# Tuning a minibinder against a Pelagibius transcriptional regulator

The target is a winged helix-turn-helix transcriptional regulator from Pelagibius.

Target sequence: MIENEIFRALGDPTRRTIFEKLAAGGMNASALRDGMEISQPAMSQHLSVLRNARLVREERQGRFVNYEVDPQGLALIARWLAKYRAYWPARIDALKIMLKDMDQ

Starting binder: SEKAKELVQEIIDEAEKAQRRFPDDPVLISLIVMIAIMNIMEKNRLSREDVDALKRALDVLFPGTPIQHFLEGYLEEVVEEQRRRQ

A model of the two together, with the target as the first chain:
């Protein structure tokens, strides 16, 4: 199931870091490695796992290969979550209410 | 406990940050918040009270979803791993 692939891909802290970096903006594999202590082959393998889970995609700009969050993969996942329909301002407010109640 | 409240506040902060950065992408926000919660679970020594607070937060944020089920299972794995390291 595709949701299991997403969870497996994000169960690794290095891949969570990679996904967060790419959510902030697309970049190539060399830029992703900046500040991370991993080899080029390890980065390539992590990116493959994220790509297979439809979390990231390659975007070619001439001879450059950038990685970015995969909007088509996220749209596919969104169809599953449509029954849920997250409205994040309301969810954040509910959590703030819960926090206040924890002091009672 | 004070620690449990700090964990919930950290989740709120991460969710607000994600919502401000990606206000029109609730799926992306959901994944970023899931990632933040996994990181919070891993970097903290979790008491029983902390676990209970985290489960309540998950029920508020992701009620009845595969994300809730995954994160609750992940929480149990983290707690067991921390117990083994002691």
């Amino acid at each position: 199931m595709i949701e299991n692939e997403i969870f497996r891909a994000l169960g690794d802290p290095t891949r969570r870091t990679i996904f967060e970096k790419l959510a902030a903006g697309g970049m190539n594999a060399s830029a992703l490695r900046d500040g991370m202590e991993i080899s080029q082959p390890a980065m390539s393998q992590h990116l493959s796992v994220l790509r297979n889970a439809r979390l990231v995609r390659e975007e070619r700009q001439g001879r450059f290969v950038n990685y970015e969050v995969d909007p088509q993969g996220l749209a596919l996942i969104a169809r599953w979550l449509a029954k849920y329909r997250a409205y994040w301002p309301a969810r954040i407010d509910a959590l703030k209410i819960m926090l206040k109640d924890m002091d009672q | 406990s004070e620690k449990a409240k700090e964990l919930v506040q950290e989740i709120i902060d991460e969710a607000e940050k994600a919502q401000r950065r990606f206000p029109d992408d609730p799926v992306l926000i959901s994944l970023i918040v899931m990632i933040a919660i996994m990181n919070i679970m891993e970097k903290n020594r979790l008491s029983r009270e902390d676990v209970d607070a985290l489960k309540r937060a998950l029920d508020v944020l992701f009620p009845g979803t595969p994300i809730q089920h995954f994160l609750e299972g992940y929480l149990e794995e983290v707690v067991e791993e921390q117990r083994r390291r002691q």

All structures and binding effects described here were computed, not measured.

## 1. R21E, I35L and A53F

The starting binder was the first reference. Its Ile35, in helix 2, packed against the target's Leu10, Arg16, Phe19 and Glu20, while Arg21 grazed target Ala24 and Ala53 grazed Met98 and Met102.

Computed binding went down. Phe53 reached target Met102 and Glu21 had no steady partner, but Leu35 kept only Leu10. Isoleucine's branching may fit this patch better, though the three effects cannot be separated.

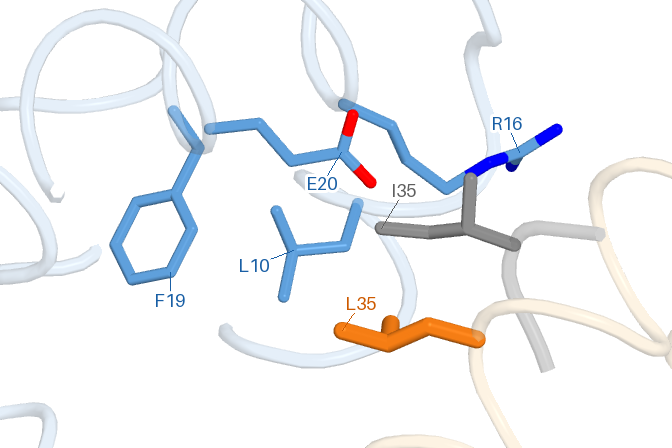
I35L beside target Leu10, Arg16, Phe19 and Glu20, with the old side chain gray, the new one orange and target residues blue. These views use one predicted model apiece and draw its polar contacts as dashes; the description keeps to bonds found in a majority of the models.

## 2. L28K and L61V

Leu28, in helix 2, lay against target Phe19 and Ala23. Leu61, in helix 3, touched target Trp88, Arg91 and Leu95 and made a backbone hydrogen bond to Tyr84.

This variant ranked far lower. Lys28 found no stable contact, and Val61 retained only Trp88 and Leu95. Adding charge at one greasy patch while shortening a side chain at another probably weakened the packing.

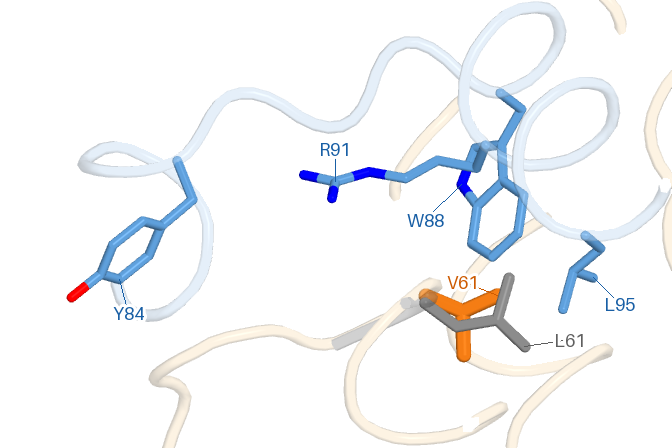
L61V with target Tyr84, Trp88, Arg91 and Leu95.

## 3. I11V, V60I and F70H

Ile11, in helix 1, touched target Leu95. Val60, in helix 3, met target Ala94 and Leu95, with a backbone hydrogen bond to Arg91. Phe70, in helix 4, rested on target Phe7.

The combination was predicted to be beneficial and became the reference. Ile60 lost the hydrogen bond but extended to target Met98, Val11 only brushed Leu95, and His70 stayed on Phe7. Isoleucine's extra carbon may fill the nonpolar surface better, but no substitution was tested alone.

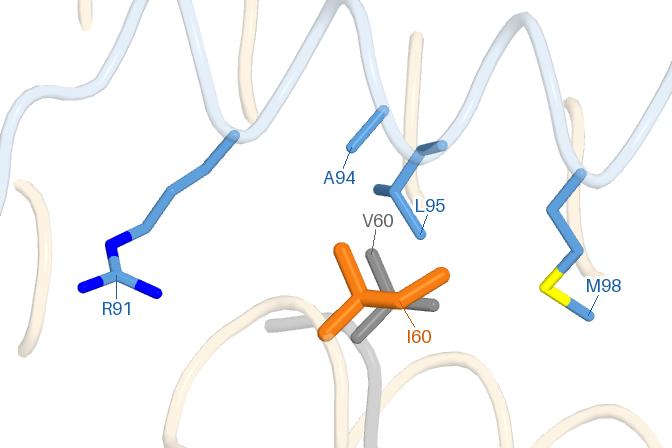
V60I with target Arg91, Ala94, Leu95 and Met98.

## 4. I12V and F62E

Ile12, in helix 1, packed against target Leu95, Lys96 and Leu99. Phe62, in the loop after helix 3, leaned on target Trp88.

The pair scored below the reference. Val12 no longer reached Leu99, and Glu62 exchanged Trp88 for a salt bridge with target Arg91. The charge pair apparently did not repay the lost nonpolar contact.

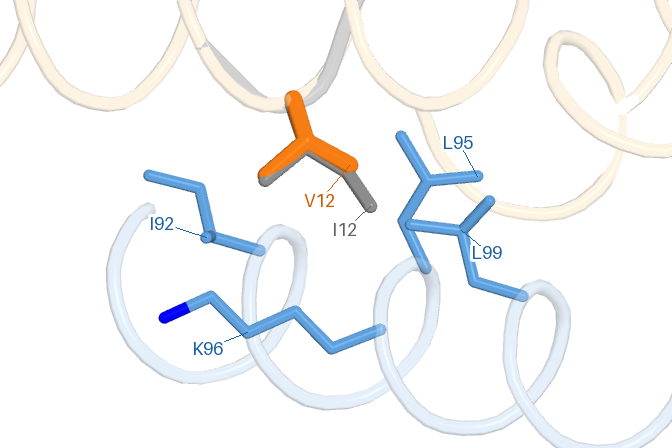
I12V with target Ile92, Leu95, Lys96 and Leu99.

## 5. V8F and S30E

Val8, in helix 1, touched target Leu99 and Met102, and Ser30, in helix 2, hydrogen-bonded to target Trp88.

The variant was predicted to bind more weakly. Yet Phe8 added target Leu95 and Met98, while Glu30 packed against Leu81 and Trp88 and formed a salt bridge with Arg91. These contacts do not explain the decline.

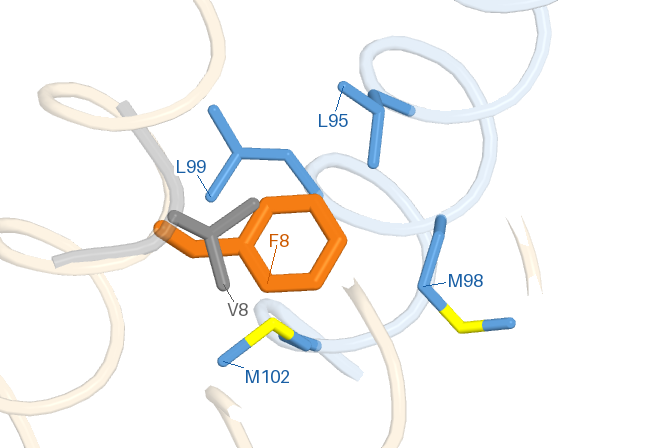
V8F with target Leu95, Met98, Leu99 and Met102.

## 6. M34F and M38H

These helix 2 methionines sat against the target's Phe7 and Arg16, respectively.

Computed binding fell sharply. Both replacements kept those partners, although binder Val27 lost target Leu74 and Ser30 lost its hydrogen bond to Trp88. The contacts hardly account for so large a drop; perhaps rigid rings fit less comfortably than flexible methionines.

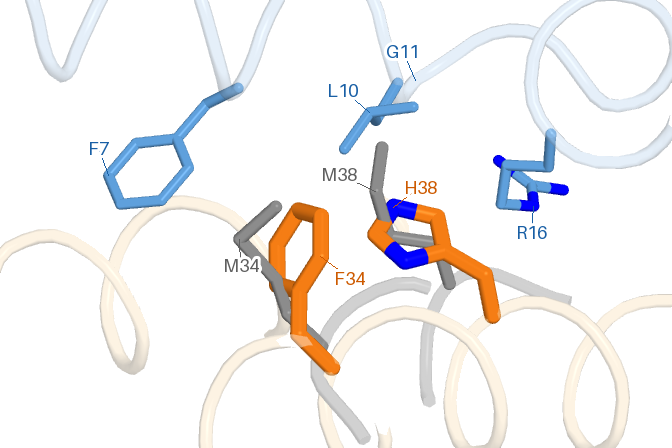
M34F and M38H with target Phe7, Leu10, Gly11 and Arg16.

## 7. R21H and L61N

Arg21, in helix 1, skimmed target Glu20 and Ala24, while Leu61 packed against target Trp88 and Leu95.

The result ranked lower. His21 made no lasting contact. Asn61 kept both partners and gained a backbone hydrogen bond to target Tyr84, but its polar amide may be costly to bury between hydrophobic side chains.

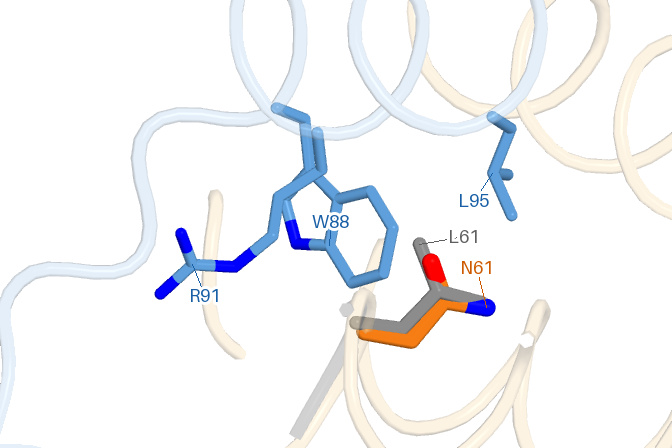
L61N with target Trp88, Arg91 and Leu95.

## 8. N39R and T65S

Asn39, in helix 2, hydrogen-bonded to target Arg16. Thr65, in the loop before helix 4, touched target Tyr84.

Computed binding went up, and both substitutions were carried into the new reference. Arg39 switched to a salt bridge with target Glu20. Ser65 stayed on Tyr84, and neighboring binder Pro63 and Pro66 gained target Arg91 and Leu81, respectively, although Ser30 lost its bond to Trp88. Either the charge pair or a resettled loop could be responsible.

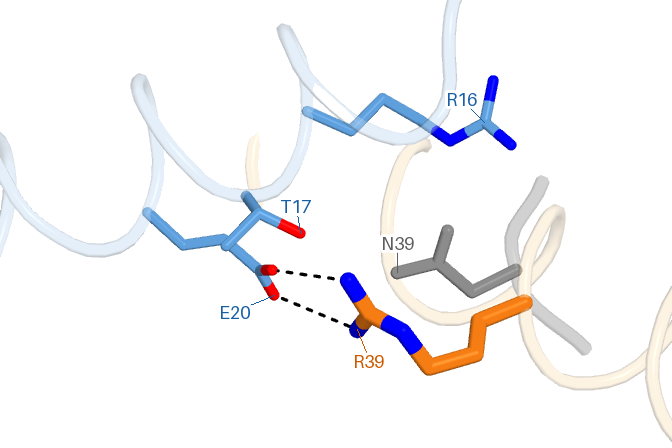
N39R with target Arg16, Thr17 and Glu20.

## 9. P26D and S30D

Early in helix 2, Pro26 made a backbone hydrogen bond to target Trp88, which Ser30 now only grazed.

The change was predicted to be about neutral and was not kept. Asp26 touched Trp88 without that bond. Asp30 hydrogen-bonded to Trp88 and formed salt bridges with target Arg85 and Arg91. Those gains may have been offset by the lost bond or the cost of stripping water from charges.

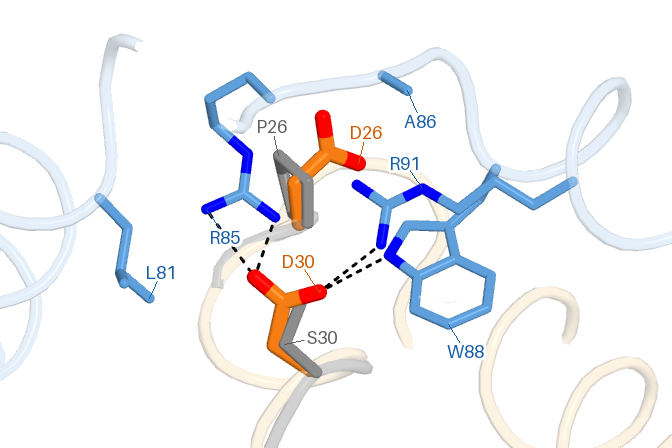
P26D and S30D with target Leu81, Arg85, Ala86, Trp88 and Arg91.

## 10. I12L, D24G and L28M

Ile12 lay against target Leu95, Lys96 and Leu99, and Leu28 against target Phe19. Asp24, in a loop, had no regular partner.

This set scored below the reference. Leu12 kept its contacts, Met28 added target Val69, and Gly24 remained free, while binder Lys5 lost target Leu99. The contacts offer no clear cause, though glycine could have loosened the loop.

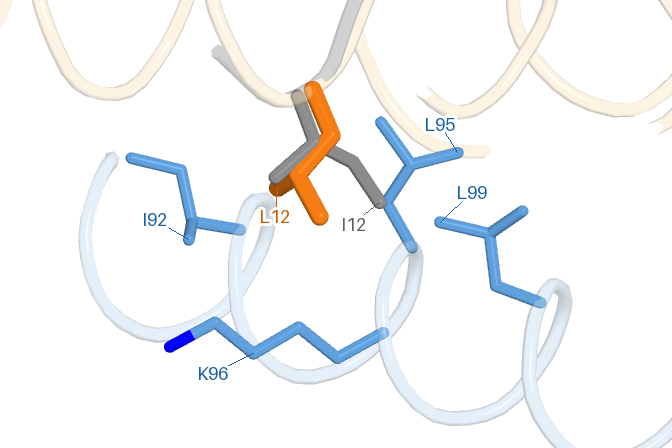
I12L with target Ile92, Leu95, Lys96 and Leu99.

## 11. V8N and L61Y

Val8 packed against target Leu99 and Met102. Leu61 met target Trp88, Arg91 and Leu95, with a backbone hydrogen bond to Arg91.

The pair was predicted to be deleterious. Tyr61 preserved those interactions and added target Ile92, but Asn8 only skimmed the nearby leucines and methionines. A polar group probably suits that surface poorly, though tyrosine's bulk may also have mattered.

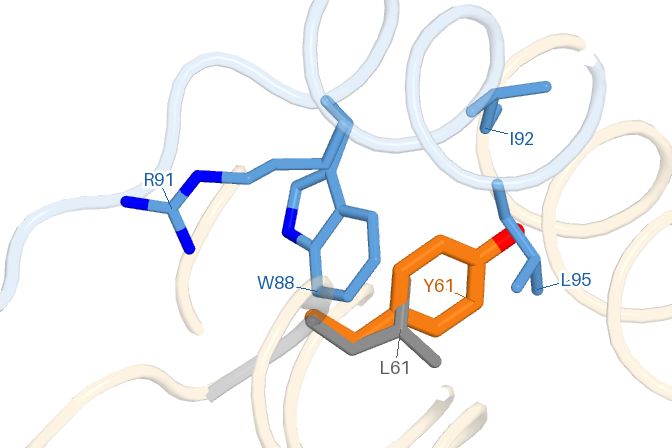
L61Y with target Trp88, Arg91, Ile92 and Leu95.

## 12. L28I, L31I and I60W

Leu28 and Leu31, in helix 2, both touched target Phe19. Ile60 covered target Ala94, Leu95 and Met98.

Computed binding went down. Ile28 traded Phe19 for target Leu74, and Ile31 added Ile77. Trp60 gained a backbone hydrogen bond to target Arg91 but lost Met98. All remained hydrophobic, so shape may have been the problem.

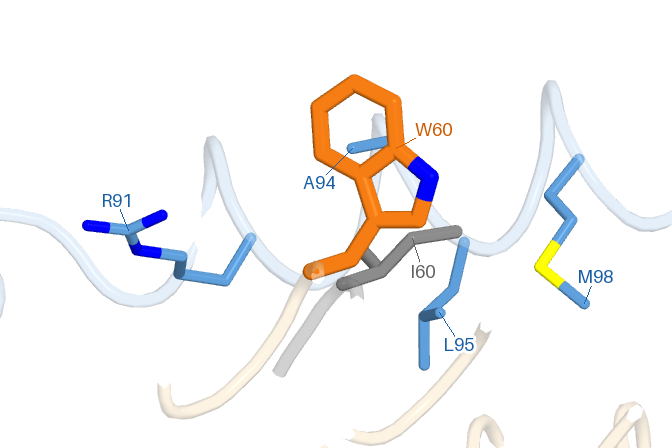
I60W with target Arg91, Ala94, Leu95 and Met98.

## 13. I29K, S30Y and R56W

Ile29 packed against target Trp88, which Ser30 brushed, and Arg56, in helix 3, lay on target Met98.

The variant ranked lower. Lys29 and Trp56 kept those partners. Tyr30 packed against target Leu81 and Trp88 and hydrogen-bonded to the backbone of Tyr84 and Ala86. However, binder Pro26 and Leu61 lost their backbone bonds to the target, suggesting that the new side chains disturbed the surrounding fit.

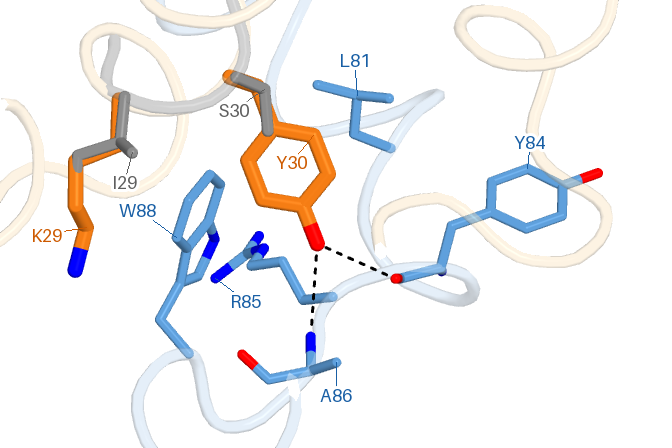
I29K and S30Y with target Leu81, Tyr84, Arg85, Ala86 and Trp88.

## 14. I12D, L31W and I60Q

Ile12 contacted target Leu95, Lys96 and Leu99; Leu31 contacted Phe19; and Ile60 contacted Ala94, Leu95 and Met98.

This variant scored far below the reference. It could not be placed reliably on the target, so its contacts are unknown. Polar groups at two hydrophobic sites, crowding by tryptophan, or both could explain the result.

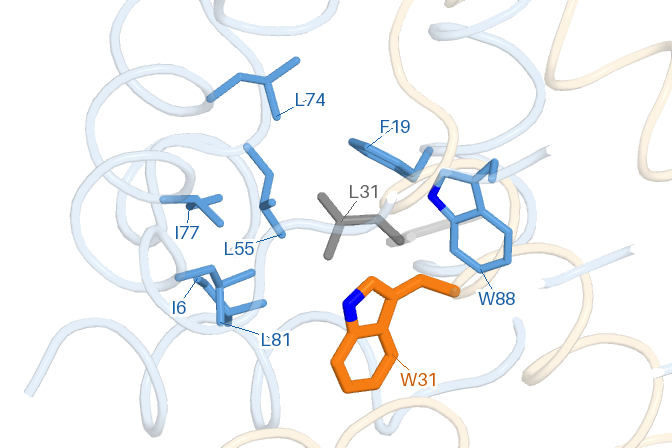
L31W laid onto the reference's pose, with target Ile6, Phe19, Leu55, Leu74, Ile77, Leu81 and Trp88.

## 15. S30L and I60Y

Ser30 made only glancing contact with target Trp88, while Ile60 sat on target Ala94, Leu95 and Met98.

Weaker binding was predicted. Leu30 packed against target Leu81 and Trp88, but Tyr60 lost Leu95 and binder Leu61 lost Trp88. As with tryptophan at position 60, a large ring may fit less well than isoleucine.

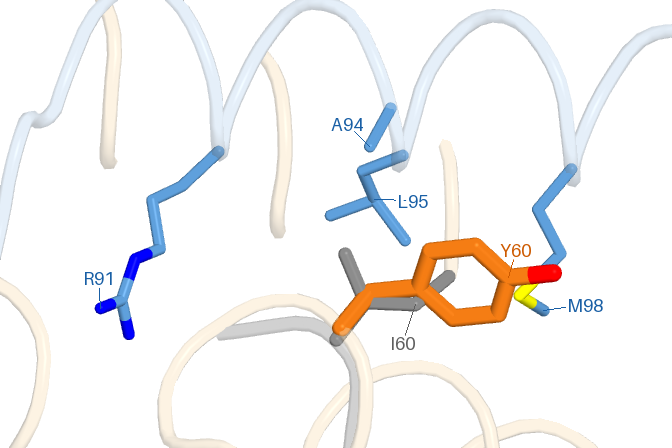
I60Y with target Arg91, Ala94, Leu95 and Met98.

## 16. R45P and H70F

Arg45, in the loop after helix 2, had no steady target contact. His70 rested on target Phe7.

The pair ranked lower. Pro45 also made no steady contact, and the restored Phe70 still touched Phe7, leaving the drop unexplained at the interface. Proline may have strained the loop, so this does not establish that histidine is preferable at position 70.

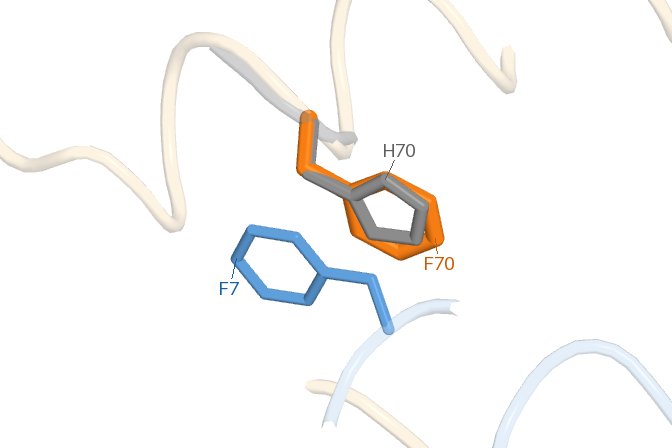
H70F with target Phe7.

## What this target wants from a binder

The best design was variant 8, carrying I11V, N39R, V60I, T65S and F70H. It ranked above the start, with a confidently predicted interface.

Final binder: SEKAKELVQEVIDEAEKAQRRFPDDPVLISLIVMIAIMRIMEKNRLSREDVDALKRALDILFPGSPIQHHLEGYLEEVVEEQRRRQ

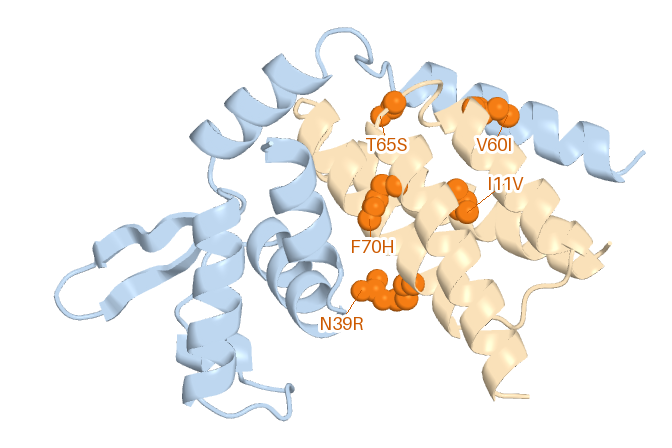
The final complex, target pale blue and binder pale orange, with side chains that differ from the start shown as orange spheres.

The predictions favor a hydrophobic interface of mostly medium-sized side chains, though grouped substitutions make each preference tentative. Binder Val8, Ile12, Ile60 and Leu61 cover the target's stretch from Ala94 to Met102. Binder Ile29, Val33, Leu61 and Phe62 surround target Trp88. Binder Leu28, Leu31, Ile32 and Ile35 meet target Phe19, while flexible Met34 and Met38 lie on Phe7 and Arg16.

Charges appear best suited to flanking these patches: binder Lys5, Glu16, Arg39 and Glu42 pair with target Asp103, Lys96, Glu20 and Arg16, respectively. At binder position 30, serine sufficed and aspartate seemed tolerated.

The predictions argue against polar or charged residues at the hydrophobic positions, against shortening Ile12 or Leu61, and against rings at 8, 34, 38, 60 or 61. They favor preserving the existing fit, since added contacts often came without any gain in computed binding.